Researcher: The target is a BAR domain-containing protein from flowering plants (Mesangiospermae), possibly just one domain of it: MKSPLRRLRGFGHHYPKERKAHAPPPAKLDELAEAAQDVEQMRKCYDGLLSAAATTTNSVYEFSEALKEMGSCLLAKNALNDEDDDSGRVLMMLGKAQFELTKSLDNYRTHIIHTITTPSESLLKELQTVEVWHLKFPLQPFHNSIH

The starting design is a 66-residue minibinder: MRTRREIIVKLMRIFGDEEDAEEILDSMSPEEQRDLFIFLAYLALSAPGNPELKEQGRERYREQMQ

Modelled complex:
Amino acid sequence: MKSPLRRLRGFGHHYPKERKAHAPPPAKLDELAEAAQDVEQMRKCYDGLLSAAATTTNSVYEFSEALKEMGSCLLAKNALNDEDDDSGRVLMMLGKAQFELTKSLDNYRTHIIHTITTPSESLLKELQTVEVWHLKFPLQPFHNSIH
Amino acid sequence: MRTRREIIVKLMRIFGDEEDAEEILDSMSPEEQRDLFIFLAYLALSAPGNPELKEQGRERYREQMQ
């Protein structure tokens, strides 16, 4: 899946002029190789970010679920005891605070998914799709009827 | 650490000899810049170390950017 590139505003005409004579020309190959490495390094950075984001969101999910379970137990024990002492009030306040914390944790997890995980997966998928598709079908300006 | 913008500008200069690459890029919407990056990444990854494929990439760039 590719987005079409559109034509930019009208070209100024850049006519190549002076040809350098027999200078050794390896610099242009080195420059392209460096740029390809830059692209590959960026892909690796996105892969690392995605892996770390997955670990983060999974850990936050598990922590939030554990807090919800503990909060439920704290609220249930306070209700069953019907005690008026400060211990029951403290347990109820802790349980309610933990549910409020889980709301923040769930929002944080969602924020990571929307701002990091989903956009990064989309970009990497498009880079992989373009690479596979065009490597399988070589650059097209060739009259590539077989033979 | 190289940003996406720096990579786009470098690739525009390599494949298109664009002296005003940054001005051209700034005239594009964020979505167009993303599409340009994907296109340039394709050209760069298809042709590393191969001069014939690099020249085909330059030809494809000229076709796309006209």
């Amino acid at each position: 899946m590719k987005s079409p590139l559109r034509r930019l505003r009208g070209f100024g005409h850049h006519y190549p002029k002076e040809r350098k004579a027999h200078a050794p020309p390896p610099a242009k190959l080195d420059e392209l190789a460096e740029a390809a490495q830059d692209v590959e390094q960026m892909r690796k950075c996105y892969d690392g970010l995605l892996s770390a984001a997955a670990t983060t969101t999974n850990s936050v999910y598990e922590f939030s679920e554990a807090l919800k379970e503990m909060g439920s137990c704290l609220l249930a024990k306070n209700a069953l005891n019907d005690e008026d002492d400060d211990s029951g009030r403290v347990l109820m306040m802790l349980g309610k605070a933990q549910f409020e914390l889980t709301k923040s944790l769930d929002n944080y997890r969602t924020h990571i998914i929307h701002t990091i995980t989903t956009p990064s997966e989309s970009l990497l998928k498009e880079l992989q799709t373009v690479e596979v598709w065009h490597l399988k079908f070589p650059l097209q300006p060739f009259h590539n009827s077989i033979h | 650490m190289r940003t996406r913008r720096e990579i786009i500008v470098k690739l525009m200069r390599i494949f298109g000899d664009e002296e005003d690459a940054e001005e051209i890029l700034d005239s594009m919407s964020p979505e167009e810049q993303r599409d340009l990056f994907i296109f340039l990444a394709y050209l760069a990854l298809s042709a590393p170390g191969n001069p014939e494929l690099k020249e085909q990439g330059r030809e494809r760039y000229r076709e796309q950017m006209q």

Where does it sit?

Modeller: Its first helix lies along the target's Glu31 to Met42, where binder Arg2 and Lys10 form salt bridges with Asp38. Its third helix reaches target Val39, Leu123 and Val130, and its fourth meets Leu29, Leu32 and Leu139. All structures and binding outcomes here are computed predictions, with no experimental measurement behind them.

Researcher: What about asparagine in place of Asp17 and proline in place of Asp35? Asp17, in a loop, grazes target Lys28, while Asp35, in helix 3, has no stable contact.

Modeller: The mutant comes out far behind in the prediction, with no reliable placement on the target. Proline lacks the backbone NH a helix needs and may disrupt helix 3, though the two substitutions cannot be separated.

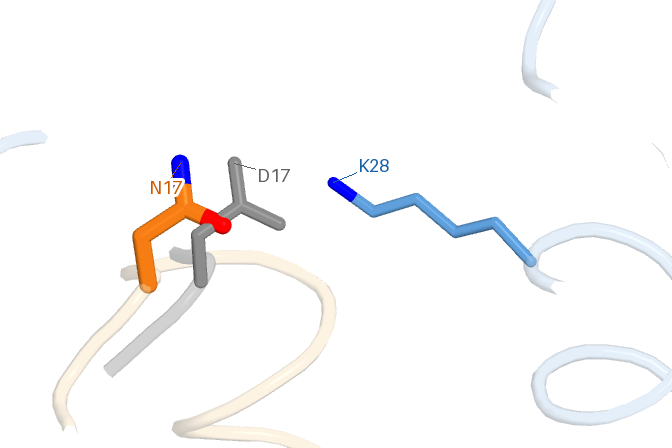
Asparagine in place of Asp17 near target Lys28, with the old side chain gray, the new one orange and target residues blue. The close-ups each come from a single predicted structure, whose polar contacts are dashed; the text follows the consensus of the predictions, so the two can differ.

Researcher: And lysine in place of Leu53, with phenylalanine in place of Lys54? In helix 4, Leu53 brushes target Leu139 and Lys54 rests against Leu32.

Modeller: This pair comes out ahead in the prediction and becomes the parent sequence. The binder shifts, and Phe54 lies against target Pro24, Lys28, Leu29 and Leu32, while Lys53 finds no lasting partner. A ring probably suits that largely nonpolar patch better than a charge, although both substitutions may contribute.

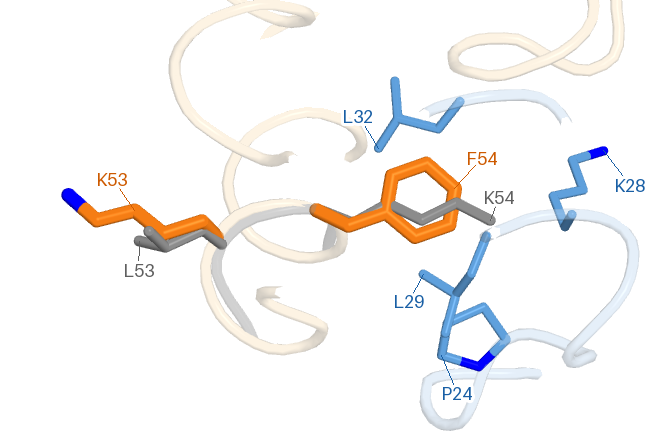
Phenylalanine in place of Lys54 and lysine in place of Leu53, with target Pro24, Lys28, Leu29 and Leu32 and the old binder overlaid on the new pose.

Researcher: Take phenylalanine in place of Tyr42 and arginine in place of Glu59. Tyr42, in helix 3, touches target Val130 and His134 and hydrogen-bonds to the latter. Glu59 holds no contact.

Modeller: The prediction puts them about level with the parent sequence, which stays. Phe42 gives up the hydrogen bond and meets target Val130 and Trp133, and Arg59 remains unengaged. The hydroxyl seems dispensable.

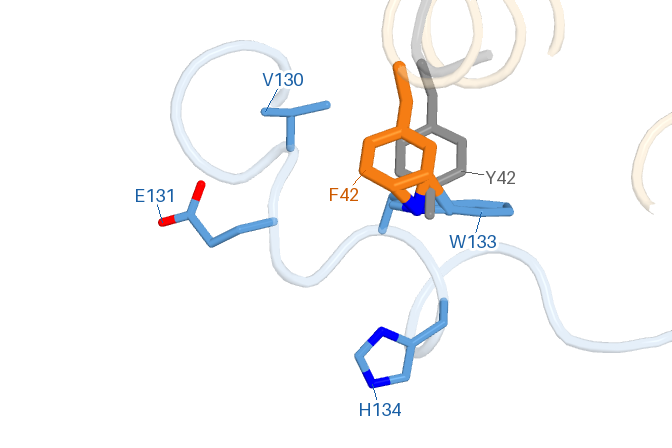
Phenylalanine in place of Tyr42, with target Val130, Glu131, Trp133 and His134.

Researcher: What does aspartate in place of Phe54 do, where the ring covers target Pro24, Lys28, Leu29 and Leu32?

Modeller: It comes out behind in the prediction. Asp54 keeps none of those contacts, the pose moves, and the binder's tail leaves target Phe142. This single substitution suggests that the patch rewards nonpolar bulk, even with a target lysine nearby.

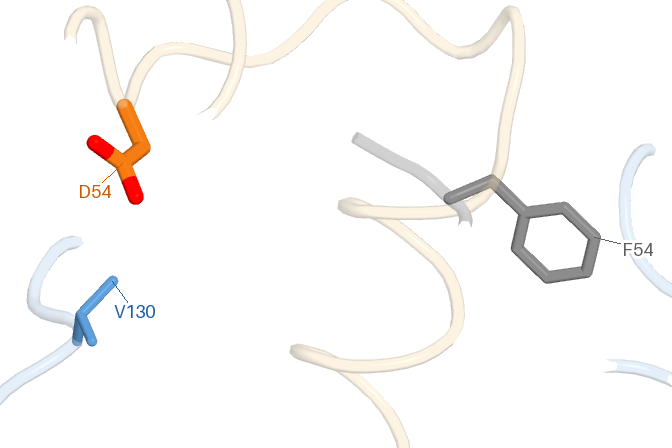
Aspartate in place of Phe54, with target Val130 and the old binder overlaid on the new pose.

Researcher: How about tyrosine in place of Leu36 and lysine in place of Ala44, both in helix 3? Leu36 has no regular partner on the target, and Ala44 just reaches its Leu32 and Ala36.

Modeller: The mutant falls far behind in the prediction and has no dependable pose. Lysine may be too long and charged for the space beside those nonpolar residues, or tyrosine may disturb the binder's own packing.

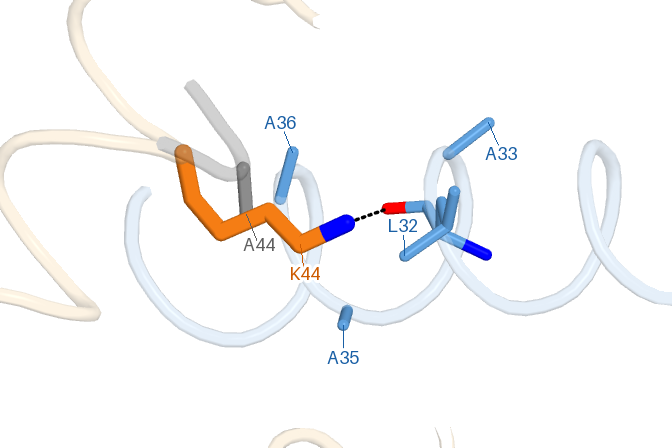
Lysine in place of Ala44, with target Leu32, Ala33, Ala35 and Ala36.

Researcher: Consider phenylalanine in place of Tyr42, alanine in place of Pro51 and leucine in place of Arg60. Tyr42 has its contacts with target Val130 and His134. In helix 4, Pro51 skims target Leu29 and Arg60 skims His134.

Modeller: Together they come out ahead in the prediction, and all three enter the parent sequence. In a shifted pose, Phe42 meets target Trp133, His134 and Leu139, Ala51 meets Pro24, and Leu60 brushes Leu139. Binder Arg4 also gains a salt bridge to target Glu126. A more nonpolar face may fit better here, but no single substitution can take the credit.

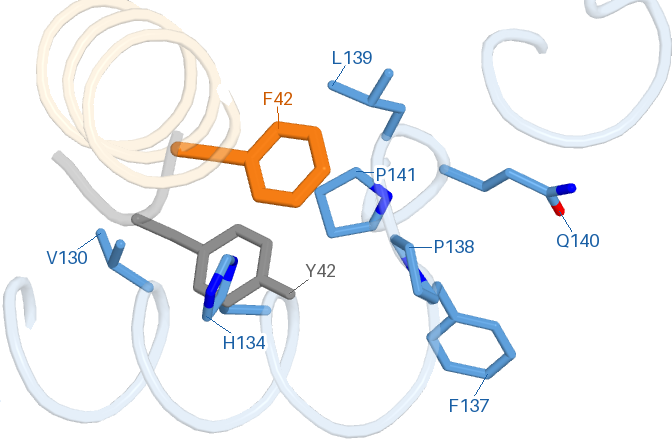
Phenylalanine in place of Tyr42, with target Val130, His134 and Phe137 through Pro141.

Researcher: And lysine in place of Leu45, which sits in helix 3 against target Ala36 and Glu40?

Modeller: Lysine comes out ahead in the prediction and is carried forward. It reaches target Glu131 and His134, forming a salt bridge with Glu131, while binder Ala44 settles against target Ala36. The likely advantage is that its carbon chain can still pack while its tip pairs with an acid.

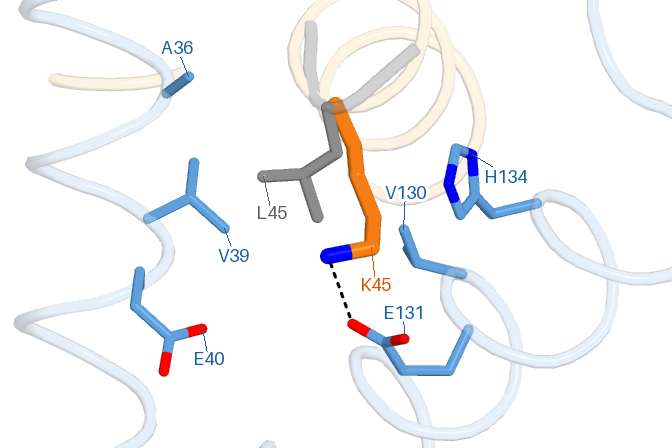
Lysine in place of Leu45, with target Ala36, Val39, Glu40, Val130, Glu131 and His134.

Researcher: What about aspartate in place of Glu31, glycine in place of Pro48 and tyrosine in place of Leu60? Glu31, in helix 3, is unengaged, and Pro48, in a loop, grazes target Leu32 and Ala33. Leu60 now lies on target Phe11 and Pro16.

Modeller: They come out roughly even in the prediction, so the parent sequence is kept. Asp31 and Gly48 make no persistent contact, and Tyr60 touches target Phe11 and Leu139. Binder Gln56 gains packing on target Gln140 while other contacts lapse, so gains and losses may cancel.

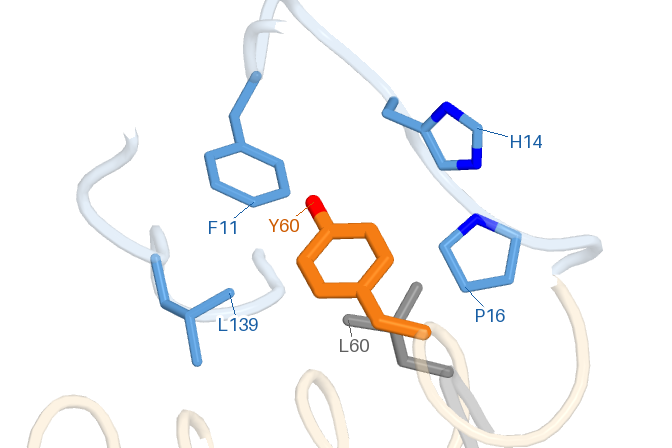
Tyrosine in place of Leu60, with target Phe11, His14, Pro16 and Leu139.

Researcher: Take valine in place of Ile38, tyrosine in place of Gln64 and arginine in place of Gln66. Ile38, in helix 3, nestles among target Glu126, Thr129, Val130 and Trp133. Near the binder's end, Gln64 touches target Arg7 and Leu8, and Gln66 brushes Arg7.

Modeller: The prediction places this mutant behind. The pose shifts, and Val38 touches only target Pro4 and Glu126. Tyr64 meets target Arg7 with a backbone hydrogen bond, Arg66 is unengaged, and binder Arg4 loses its salt bridge. Valine may underfill the pocket, though it is not tested alone.

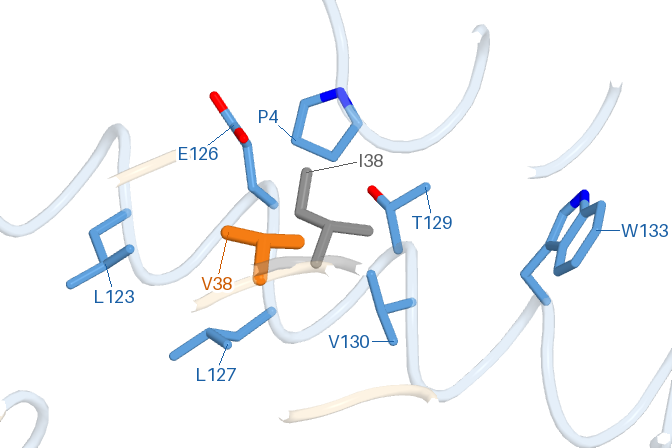
Valine in place of Ile38, with target Pro4, Leu123, Glu126, Leu127, Thr129, Val130 and Trp133.

Researcher: How about valine in place of Arg34, asparagine in place of Lys45 and asparagine in place of Gln64? Arg34, in helix 3, leans on target Glu126, Lys45 pairs with Glu131, and Gln64 touches Arg7 and Leu8.

Modeller: This one comes out far behind in the prediction. Val34 still touches target Glu126, and Asn64 moves to Leu5, with a backbone hydrogen bond to Arg9. Asn45 only skims its neighbours. Losing the salt bridge plausibly contributes, but helix 4 also loses contacts with target Leu139 and Pro16.

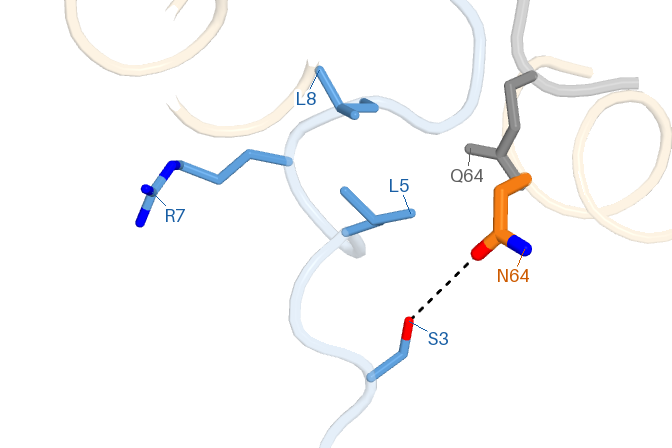
Asparagine in place of Gln64, with target Ser3, Leu5, Arg7 and Leu8.

Researcher: And leucine in place of Phe42, whose ring now sits among target Phe11, Trp133, His134, Phe137 and Leu139?

Modeller: Leucine comes out behind in the prediction. It retains only target Trp133 and His134, and binder Gln56 loses its hydrogen bond to the backbone of target Gln140. This aromatic pocket appears to need the breadth of a ring, which phenylalanine and tyrosine both offer.

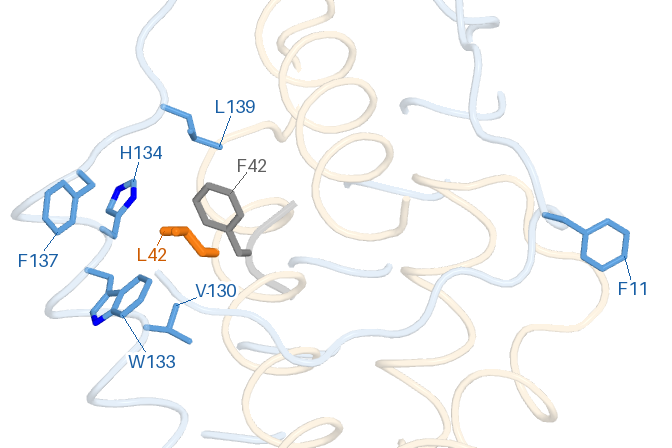
Leucine in place of Phe42, with target Phe11, Val130, Trp133, His134, Phe137 and Leu139.

Researcher: What about aspartate in place of Leu11 and valine in place of Ile14? In helix 1, Leu11 rests on target Ala35, and Ile14 on Glu31 and Leu32.

Modeller: The pair lands far behind in the prediction, with no trustworthy docking. Aspartate would bring a charge to a nonpolar contact on an already acidic target helix, and valine would shorten the neighbouring contact. Either could matter.

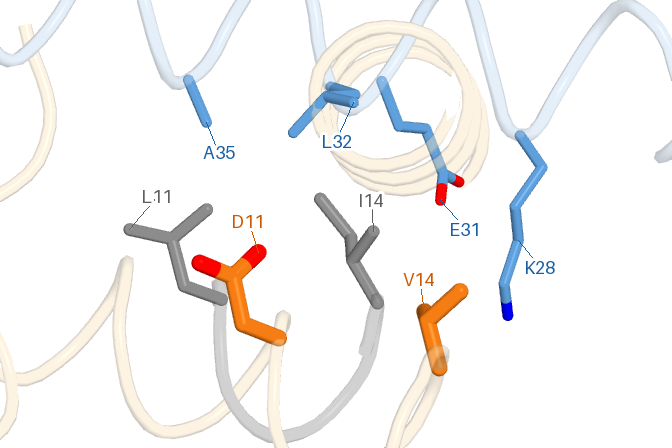
Aspartate in place of Leu11 and valine in place of Ile14, overlaid on the earlier pose, with target Lys28, Glu31, Leu32 and Ala35.

Researcher: Consider histidine in place of Arg4 and leucine in place of Ser46. Arg4, in helix 1, touches target Leu123 and pairs with Glu126. Ser46, in helix 3, hydrogen-bonds to target His134 and touches Leu139.

Modeller: In the prediction, they come out far behind. The binder shifts, His4 turns to target Met42 and Tyr46, hydrogen-bonding to the tyrosine, and Leu46 merely packs against His134. Binder Arg34 takes over the salt bridge to target Glu126, but the new polar contacts apparently do not replace the original pair.

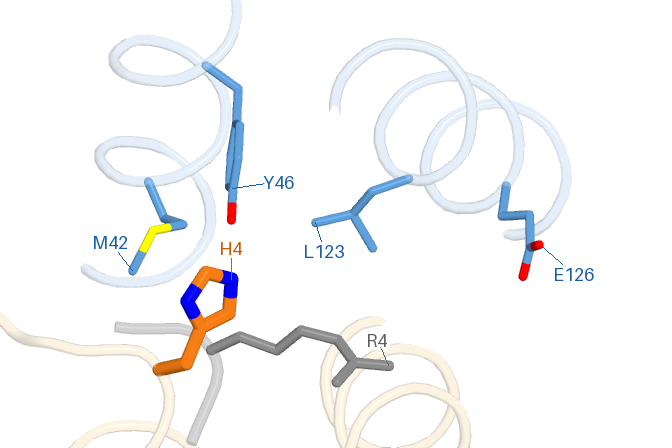
Histidine in place of Arg4, with target Met42, Tyr46, Leu123 and Glu126.

Researcher: And methionine in place of Lys53, which now lies against target Leu139?

Modeller: Methionine comes out behind in the prediction. It touches both Pro138 and Leu139 on the target, yet binder Phe37, Ile38 and Gln56 each lose a contact. The local packing does not explain the result.

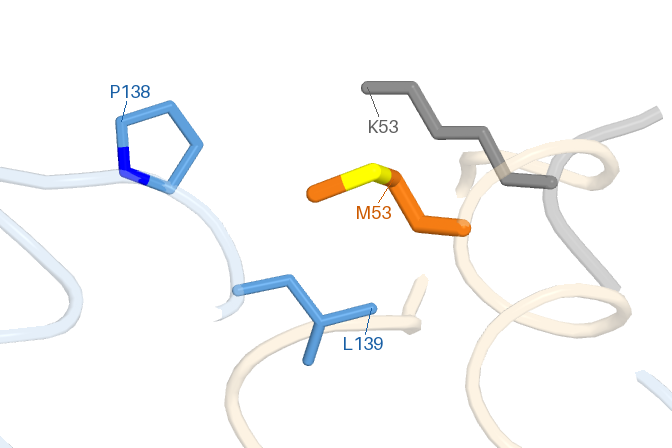
Methionine in place of Lys53, with target Pro138 and Leu139.

Researcher: What about phenylalanine in place of Ile38 and histidine in place of Phe54? Ile38 fills the space by target Thr129, Val130 and Trp133, and Phe54 covers the patch from Pro24 to Leu32.

Modeller: The prediction leaves this mutant far behind. Phe38 lies toward target Leu123 and Leu127, abandoning Thr129 and Trp133, while His54 keeps only Pro24 and Leu32. Binder Arg4 again loses its salt bridge. A poor fit at 38 and a smaller, more polar ring at 54 could both contribute.

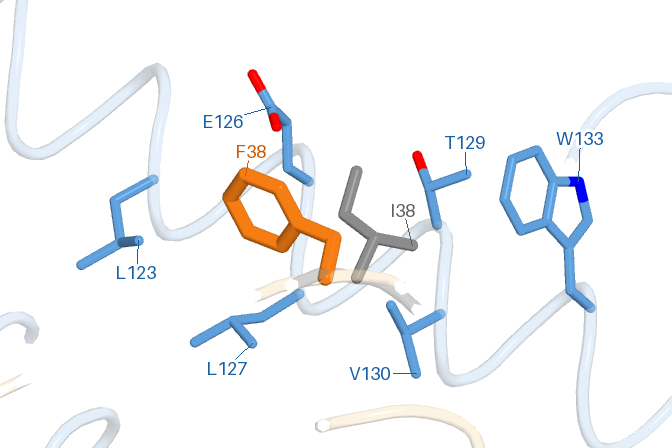
Phenylalanine in place of Ile38, with target Leu123, Glu126, Leu127, Thr129, Val130 and Trp133.

Researcher: And aspartate in place of Glu52, which touches target Ala21 from helix 4?

Modeller: It comes out behind in the prediction. Asp52 has no lasting contact, and binder Phe42 loses target Phe11. Aspartate's shorter reach and weaker preference for helices may explain why keeping the charge is not enough.

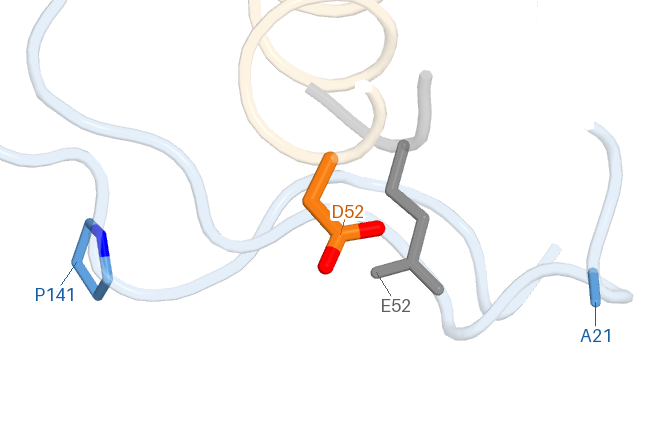
Aspartate in place of Glu52, with target Ala21 and Pro141.

Researcher: Which design is best overall?

Modeller: The parent sequence that gained Lys45, which also carries Phe42, Ala51, Lys53, Phe54 and Leu60. It comes out far ahead of the start in the prediction, with a confidently modelled interface: MRTRREIIVKLMRIFGDEEDAEEILDSMSPEEQRDLFIFLAFLAKSAPGNAEKFEQGRELYREQMQ

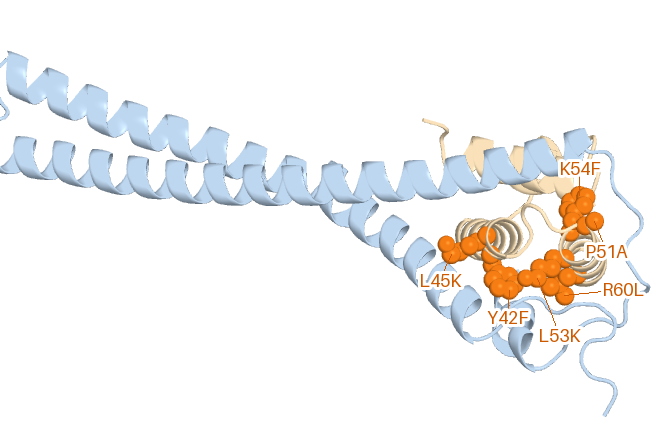
The whole final complex, with the target pale blue, the binder pale orange and side chains that differ from the start as orange spheres.

Researcher: What does this target want from a binder?

Modeller: The predictions favor an aromatic ring at binder position 42, beside target Trp133 and His134, and phenylalanine at 54, over Leu29 and Leu32. They favor lysine at 45 to pair with target Glu131, and keeping Glu52 and Lys53. With less certainty, because these changed only in combination, they favor nonpolar Leu11, Ile14 and Ile38, a small residue at 44, Arg4 opposite target Glu126, and Ser46 beside target His134. Binder Arg2 and Lys10 also pair with target Asp38, but are never varied. The predictions argue against acids on the nonpolar patches, smaller side chains at 42 and 54, and probably proline within helix 3.